Review of a minibinder against the bacterial UPF0235 protein Acid_4414

The starting design was a 92-residue minibinder that laid its third and fourth helices across strands and neighboring loops of the bacterial UPF0235 protein Acid_4414. All structures and binding outcomes described here were computed, not measured.

Target sequence: MARLTVRVHPRARRSEITGRLGDAWKLALAAPPVDGKANDECVRFLAGWAGVPRSRVRIVTGLTSRIKVVEIEGVPQEDLERRLKASP

Starting design: SGELEVSEAEVERILEAYRRAAAASRRYQRRYARLSPEEQRSLARDLREDIVEALRVGLDPLEVLKSAAEDYPELKPVAEDVIRAARRIAAQ

Modelled complex:
């Protein structure tokens, strides 16, 4: 079980991890800032990025916040952090 | 969950440090004046919400405030300097 804290920036042209924010990461989302759509895009993007099915990705806090804590099953925390640090 | 309890006093202290830093910066004030009234209200709401959420999850609220200011293109060139000043004020 890996855990990731993101600050979401909605209405992007494409979804991408755009940089660090202390111990969290900036996440651009190609979705409007309405709760259901931004959250769905967050889960969709992170699942694809992590290489797991959507069912293994959950927003555990921040469903109505720009700052979200996301859990990802099937990825060790060390592997998640390595992928994050390799991101441009 | 992993959420922390958020003190309203701490939220207000951090927001006040930001406001003092912003008030002392002519570059910031000039750019802030270019924001529409709606953008000014949205900025005020975003800053407070982001402080609360940063404290709730254990992030540095001043780093989160820098990101919140950078969401407004007019403020992006001055955000880092204002946050650096706010950090000095908050450390007093």
């Amino acid at each position: 079980m890996a855990r990731l804290t993101v600050r979401v920036h909605p209405r992007a042209r494409r979804s991408e991890i755009t940089g660090r924010l202390g111990d969290a990461w900036k996440l651009a989302l190609a979705a409007p800032p309405v709760d259901g759509k931004a959250n769905d895009e967050c889960v969709r993007f992170l699942a694809g990025w992590a290489g797991v099915p959507r069912s293994r990705v959950r927003i555990v806090t921040g469903l109505t916040s720009r700052i979200k804590v996301v859990e990802i099953e099937g990825v060790p925390q060390e592997d998640l952090e390595r992928r994050l640090k390799a991101s441009p | 969950s992993g959420e922390l309890e958020v003190s309203e006093a701490e939220v207000e202290r951090i927001l006040e440090a930001y406001r003092r830093a912003a008030a002392a910066s002519r570059r910031y004030q000039r750019r802030y004046a270019r924001l529409s009234p709606e953008e000014q209200r949205s900025l005020a709401r975003d800053l407070r919400e982001d402080i609360v959420e940063a404290l709730r999850v254990g992030l540095d609220p001043l780093e989160v405030l820098k990101s919140a200011a950078e969401d407004y293109p007019e403020l992006k060139p001055v955000a880092e300097d204002v946050i650096r000043a706010a950090r000095r004020i908050a450390a007093q």

On the binder's third helix, Asp46, Glu49 and Asp50 formed salt bridges with target Arg66. Asp50 also paired with target Arg7, and binder Glu53 rested against target Ser65 and Ile67. Leu59, in the binder's connecting loop, lay against target Asp23, Ala24 and Ile67. On the fourth helix, Val64 met target Ile67, while Ser67 hydrogen-bonded to target Arg7 and touched target Leu21. Further along, Glu70 paired with target Lys26, and Asp71 engaged target Arg7 and His9.

The first mutant changed alanine 68 to phenylalanine, and the binder's predicted affinity rose. On the fourth helix, Ala68 had only grazed target Arg7, and Phe68 made no lasting target contact. Elsewhere, binder Glu53 gained a hydrogen bond to target Ser65, Val57 reached target Val69 and Glu63 reached target Gly22, while Ser67 stopped leaning on target Arg7. The benefit was probably indirect, perhaps a shift in how the helices sat. The edit was kept.

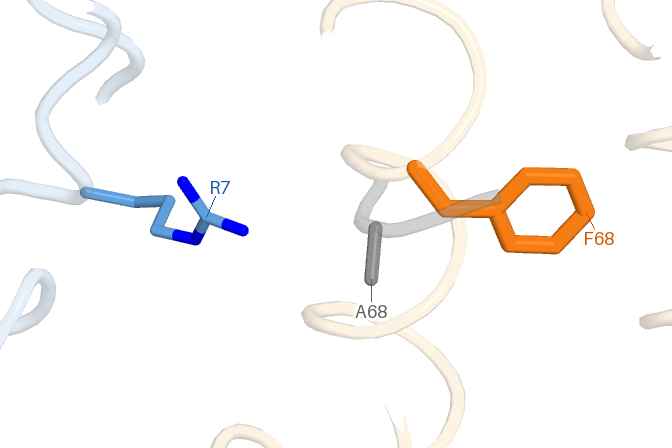
Alanine 68 to phenylalanine beside target Arg7, with the old side chain in gray, the new one in orange and the target in blue. Only one of the repeated predictions is pictured each time, with dashes for its possible hydrogen bonds; some don't hold up in repeat predictions, and the text doesn't count them.

With glutamate 53 to methionine introduced, the predicted affinity rose again. Met53 still lay against target Ser65 and Ile67, though without the hydrogen bond to the serine. A flexible, nonpolar side chain plausibly suited the hydrophobic Ile67 better than a carboxylate, which is costly to shield from water. This mutant, carrying Met53 and Phe68, became the best design so far.

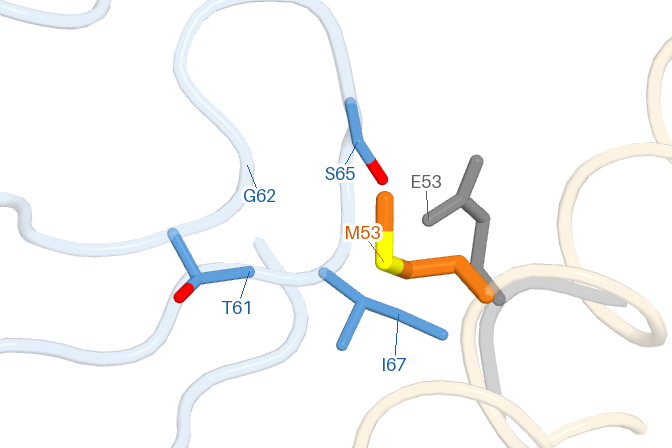
Glutamate 53 to methionine, with target Thr61, Gly62, Ser65 and Ile67.

Together, glutamate 63 to alanine, serine 67 to threonine and phenylalanine 68 to tryptophan left a far weaker predicted binder. All lay on the fourth helix. Ala63 gave up the contact with target Gly22. Ser67 had by now been hydrogen-bonding to target His9 and touching target Leu21 and Lys26, and Thr67 retained only Leu21. Trp68 merely brushed target Arg7 and Arg66, and binder Asp46 lost its backbone hydrogen bond with Arg66. No single edit could be blamed, and none was kept.

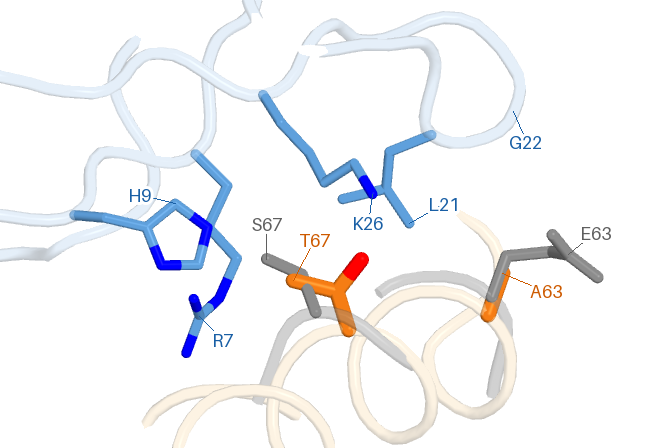
Serine 67 to threonine and glutamate 63 to alanine, with target Arg7, His9, Leu21, Gly22 and Lys26.

Placed in the best design so far, valine 57 to leucine, serine 67 to threonine and aspartate 71 to tyrosine appeared highly unfavorable to predicted binding. The mutant could not be placed reliably on the target, so its contacts were unknown. Removing the carboxylate that had engaged target Arg7 and His9 was a plausible cause, but the edits beside target Val69 and Leu21 could also have mattered. The set was dropped.

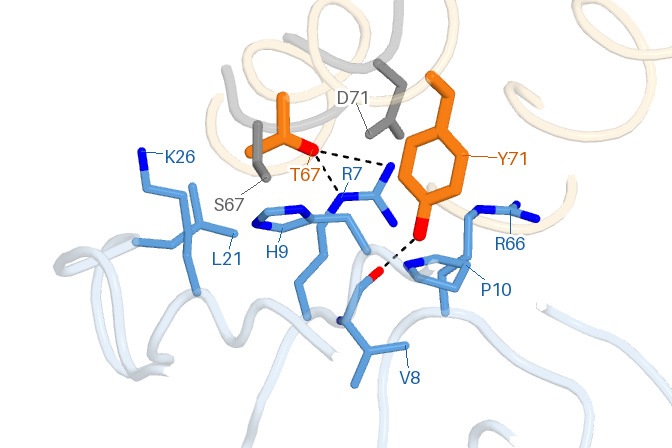
Aspartate 71 to tyrosine and serine 67 to threonine, with target residues including Arg7, His9, Leu21 and Lys26.

The binder was next modified through arginine 31 to glycine, serine 67 to valine and phenylalanine 68 to alanine, and its computed affinity held about steady. Position 31, on the second helix, had no stable target contact either way. Val67 lost the hydrogen bond to target His9 but lay against target Arg7, Leu21 and Lys26, while Ala68 scarcely reached the target. Binder Asp46 lost its backbone hydrogen bond, Asp50 its pairing with target Arg7, and Met53 its contact with target Ser65. The valine's packing may have offset these losses, but the mutant was not adopted.

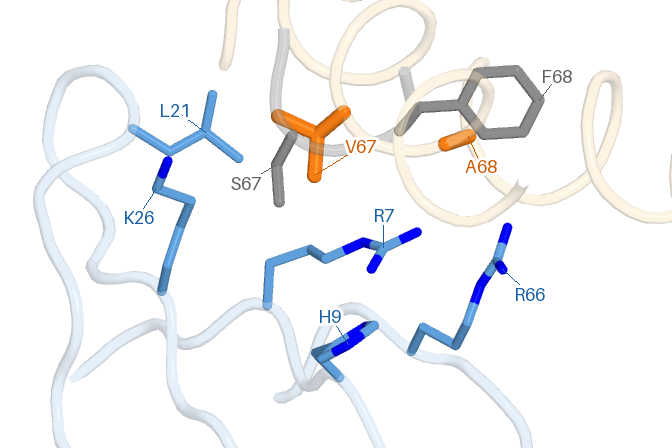
Serine 67 to valine and phenylalanine 68 to alanine, with target Arg7, His9, Leu21, Lys26 and Arg66.

With serine 67 to tyrosine introduced alone, the modelled affinity fell sharply. The ring still touched target Leu21 and Lys26, but the hydrogen bond to target His9 disappeared. Binder Glu63 also left target Gly22, while Met53 picked up target Thr61. These shifts suggested that the ring was too large to fit without disturbing the interface. Ser67 stayed.

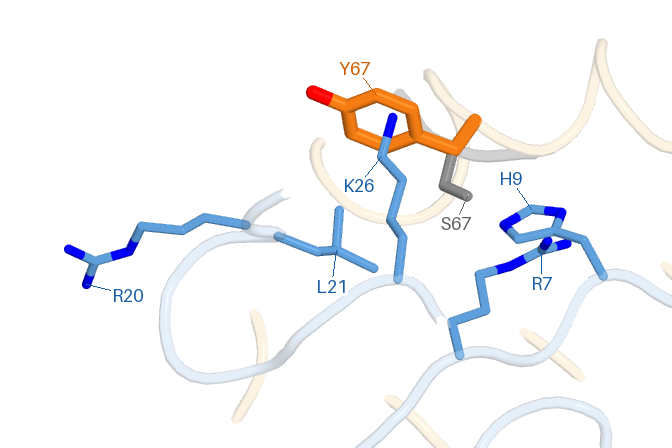
Serine 67 to tyrosine, with target Arg7, His9, Arg20, Leu21 and Lys26.

Combining glutamate 3 to threonine, alanine 54 to tyrosine and glutamate 63 to arginine made a much weaker binder in the prediction. Thr3, in a loop near the binder's amino terminus, preserved the contact with target Thr61. Tyr54, on the third helix, pressed against target Ile67, which alanine had hardly reached, and Arg63 lost target Gly22. Binder Leu59 left target Asp23 and Ala24, and Val64 moved from target Ile67 to Leu21. Crowding by the tyrosine was one possible reading, although Asp50 and Lys66 of the binder gained contacts. The edits were discarded.

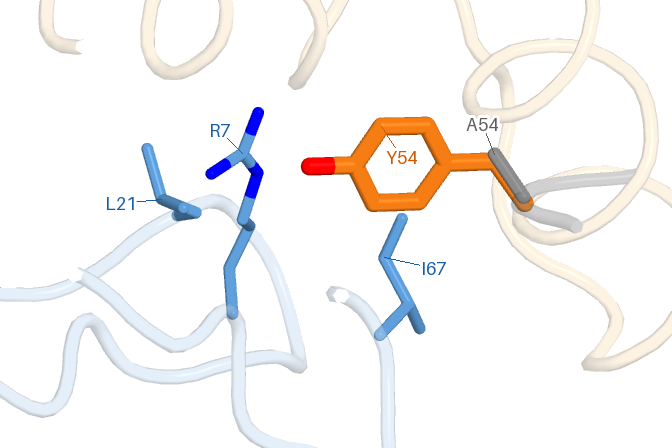
Alanine 54 to tyrosine, with target Arg7, Leu21 and Ile67.

Tyrosine 28 to phenylalanine, alanine 44 to arginine and serine 67 to valine seemed jointly unfavorable to computed binding. Positions 28 and 44, on the second and third helices, made no persistent target contact before or after. Val67 again traded the bond to target His9 for packing against target Arg7. Since the same trade had been tolerated in other company, the contacts did not explain the decline. The mutant was set aside.

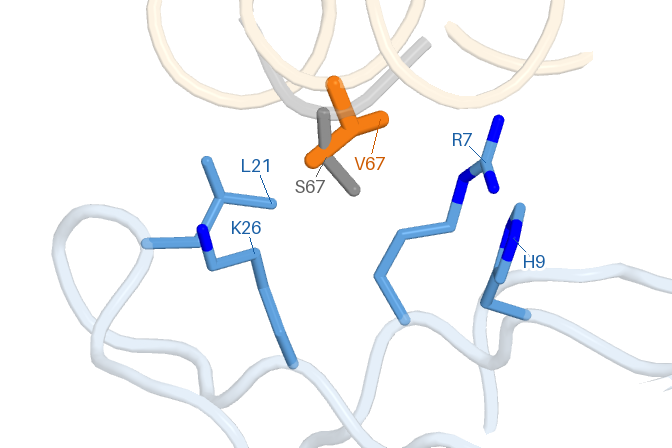
Serine 67 to valine, with target Arg7, His9, Leu21 and Lys26.

The next edit was glutamate 63 to histidine, and the expected affinity fell. Both side chains rested on target Gly22, so the contacts offered no clear reason. Glutamate's charge or its stronger tendency to form a helix may have mattered, and Glu63 was retained.

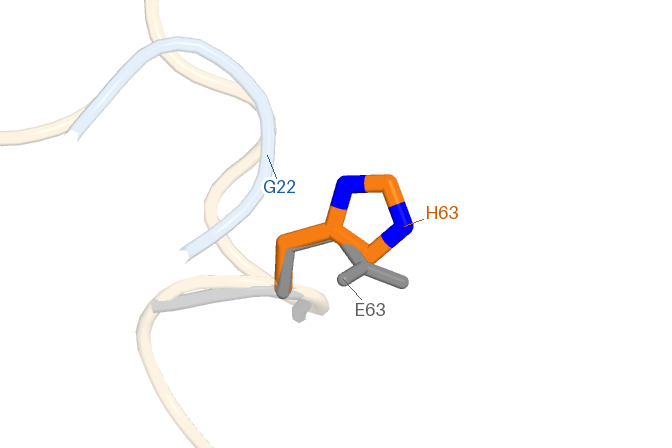
Glutamate 63 to histidine, with target Gly22.

With leucine 59 to phenylalanine in place, the predicted affinity dropped steeply. Leu59 had been lying against target Thr5, Asp23 and Ala24, and Phe59 met the same residues. The unchanged partners left the loss unexplained, though a broad, rigid ring may have fitted this patch less well than leucine. The edit was not kept.

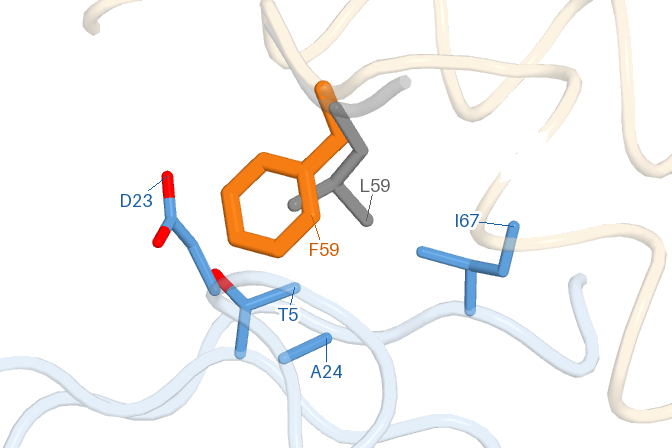
Leucine 59 to phenylalanine, with target Thr5, Asp23, Ala24 and Ile67.

Leucine 4 to arginine, lysine 66 to glutamine and phenylalanine 68 to valine together left a stronger predicted binder. Position 4 made no steady target contact in either form, Gln66 lost lysine's faint touch on target Leu21, and Val68 grazed target Arg7 as phenylalanine had. Binder Leu59 regained target Ile67, while Glu63 and Ser67 eased away from target Gly22 and Leu21, respectively. The binder may have settled differently, but no edit could be credited alone. All three joined Met53 in the best design so far.

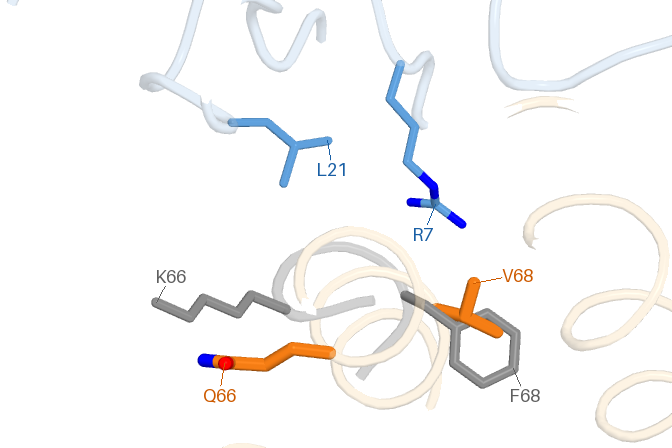
Phenylalanine 68 to valine and lysine 66 to glutamine, with target Arg7 and Leu21.

In that design, methionine 53 to isoleucine appeared strongly unfavorable to modelled binding. Met53 had spanned target Ser65 and Ile67, whereas Ile53 reached only Ile67. Being nonpolar was apparently not enough, and the site seemed to prefer a longer, unbranched side chain. Met53 stayed.

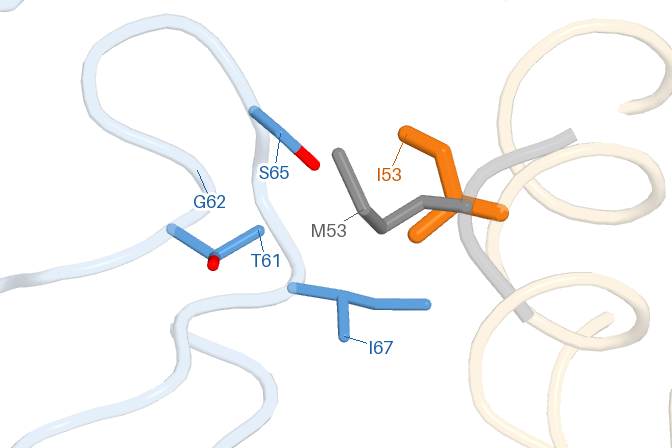
Methionine 53 to isoleucine, with target Thr61, Gly62, Ser65 and Ile67.

Another mutant carried glutamate 3 to asparagine, alanine 54 to glutamate and glutamate 63 to asparagine, and its computed affinity fell a long way. No dependable bound arrangement emerged. Binder Glu3 had been hydrogen-bonding to target Thr61, and Ala54 and Glu63 had touched the target only lightly. Placing a charge beside the nonpolar target Ile67 may have hurt, but that edit was never tested alone. The set was discarded.

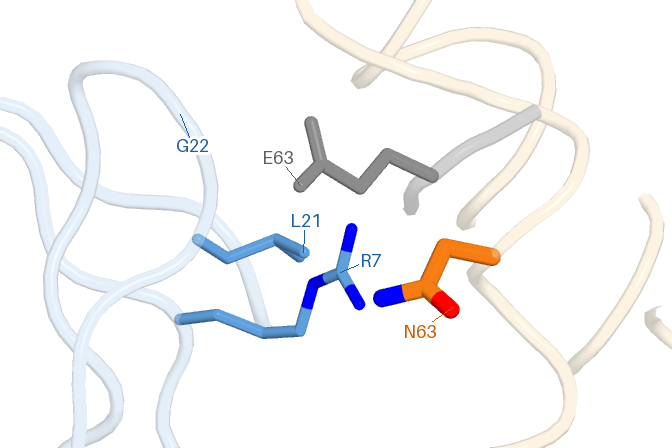
Glutamate 63 to asparagine, with target Arg7, Leu21 and Gly22.

Once aspartate 71 to lysine was introduced, the predicted affinity fell sharply. Asp71 had formed a salt bridge with target Arg7 and a hydrogen bond with target His9. Lys71 made neither and brought a positive charge close to target Arg66. Exchanging attraction for repulsion in this basic patch was the likely cause, and Asp71 was retained.

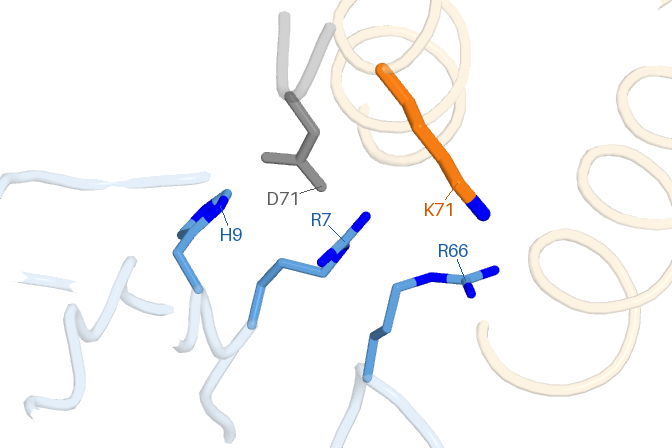
Aspartate 71 to lysine, with target Arg7, His9 and Arg66.

Aspartate 50 to serine left the binder weaker in the prediction. Asp50 had bridged target Arg7 and Arg66 while resting on target Ile67, and Ser50 only skimmed Ile67. Binder Asp46 and Glu49 also lost their salt bridges to Arg66, which paired with binder Asp71 instead. Asp50 therefore seemed to hold that arginine within reach of the neighboring acids, and it stayed.

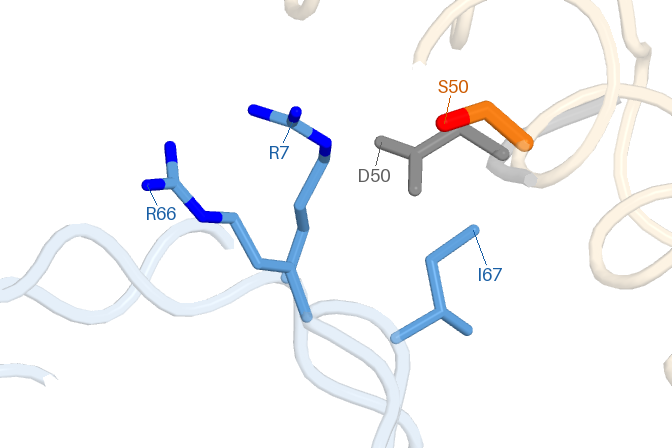
Aspartate 50 to serine, with target Arg7, Arg66 and Ile67.

Glutamate 49 to leucine, methionine 53 to phenylalanine and glutamate 70 to lysine together seemed very unfavorable to predicted binding. The mutant's position on the target was too uncertain to read contacts from. The edits removed acidic partners of target Arg66 and Lys26 and put a rigid ring where methionine had met target Ser65 and Ile67. Any of these could have contributed, and none was carried forward.

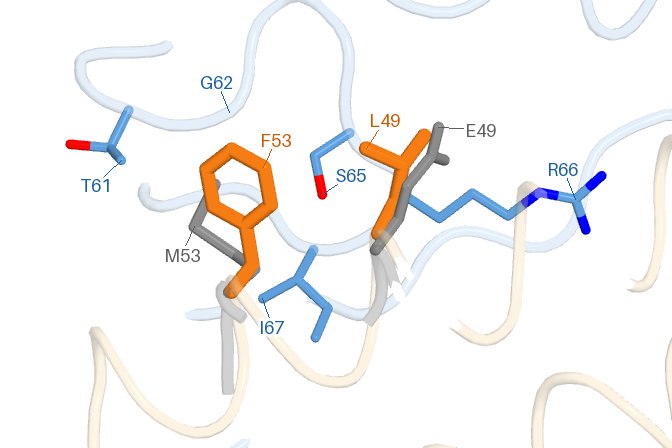
Methionine 53 to phenylalanine and glutamate 49 to leucine, with target Thr61, Gly62, Ser65, Arg66 and Ile67.

The binder was then altered through valine 68 to isoleucine, and its modelled affinity fell. Ile68 lost valine's light touch on target Arg7. Binder Glu3 lost its hydrogen bond to target Thr61 and Leu59 exchanged target Ile67 for Thr5, while Glu63 and Ser67 returned to target Gly22 and Leu21. This resembled the arrangement seen with Phe68, suggesting that position 68 influenced how the binder sat. Val68 was retained.

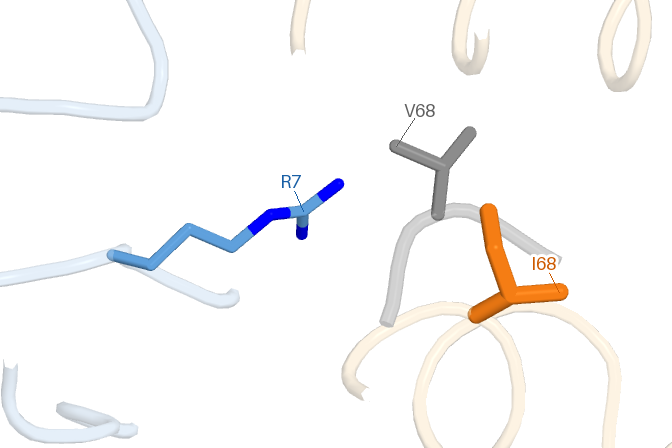
Valine 68 to isoleucine, with target Arg7.

The best design overall differed from the start by leucine 4 to arginine, glutamate 53 to methionine, lysine 66 to glutamine and alanine 68 to valine. It was predicted to bind far better than the starting design, with a confidently modelled interface.

Final design: SGEREVSEAEVERILEAYRRAAAASRRYQRRYARLSPEEQRSLARDLREDIVMALRVGLDPLEVLQSVAEDYPELKPVAEDVIRAARRIAAQ

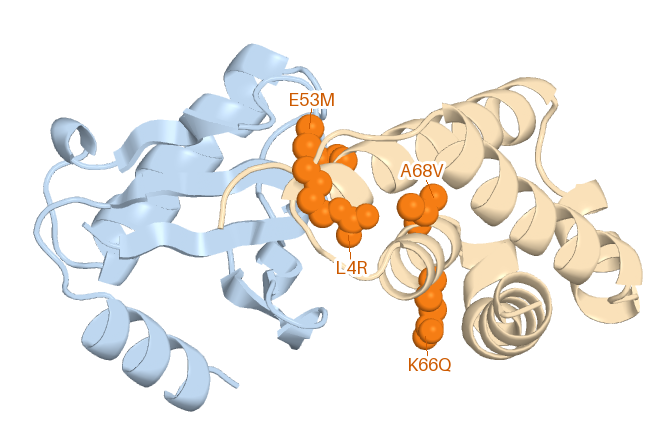
The whole final complex, with the target in pale blue, the binder in pale orange and the side chains that differ from the start as orange spheres.

Against this target, the predictions favored acidic side chains facing the basic patch formed by target Arg7 and Arg66. Binder Asp71 and Asp50 had the clearest support, since replacing either alone lowered predicted binding. Binder Asp46 and Glu49 also paired with target Arg66, Glu70 with target Lys26, and Glu3 bonded to target Thr61, though their separate contributions were not tested. Beside these polar contacts, the predictions favored aliphatic packing around target Ile67, with a long, flexible methionine at binder position 53 and leucine at 59, accompanied by Val57 and Val64.

On the binder's fourth helix, they favored glutamate over histidine at 63, a small residue at 67, and valine over isoleucine at 68, a position that seemed to act indirectly. Single edits argued against aromatic rings at 59 and 67, isoleucine at 53, serine at 50 and a positive charge at 71. Bulk or charge at 54 also looked best avoided, though that evidence came only from combined edits.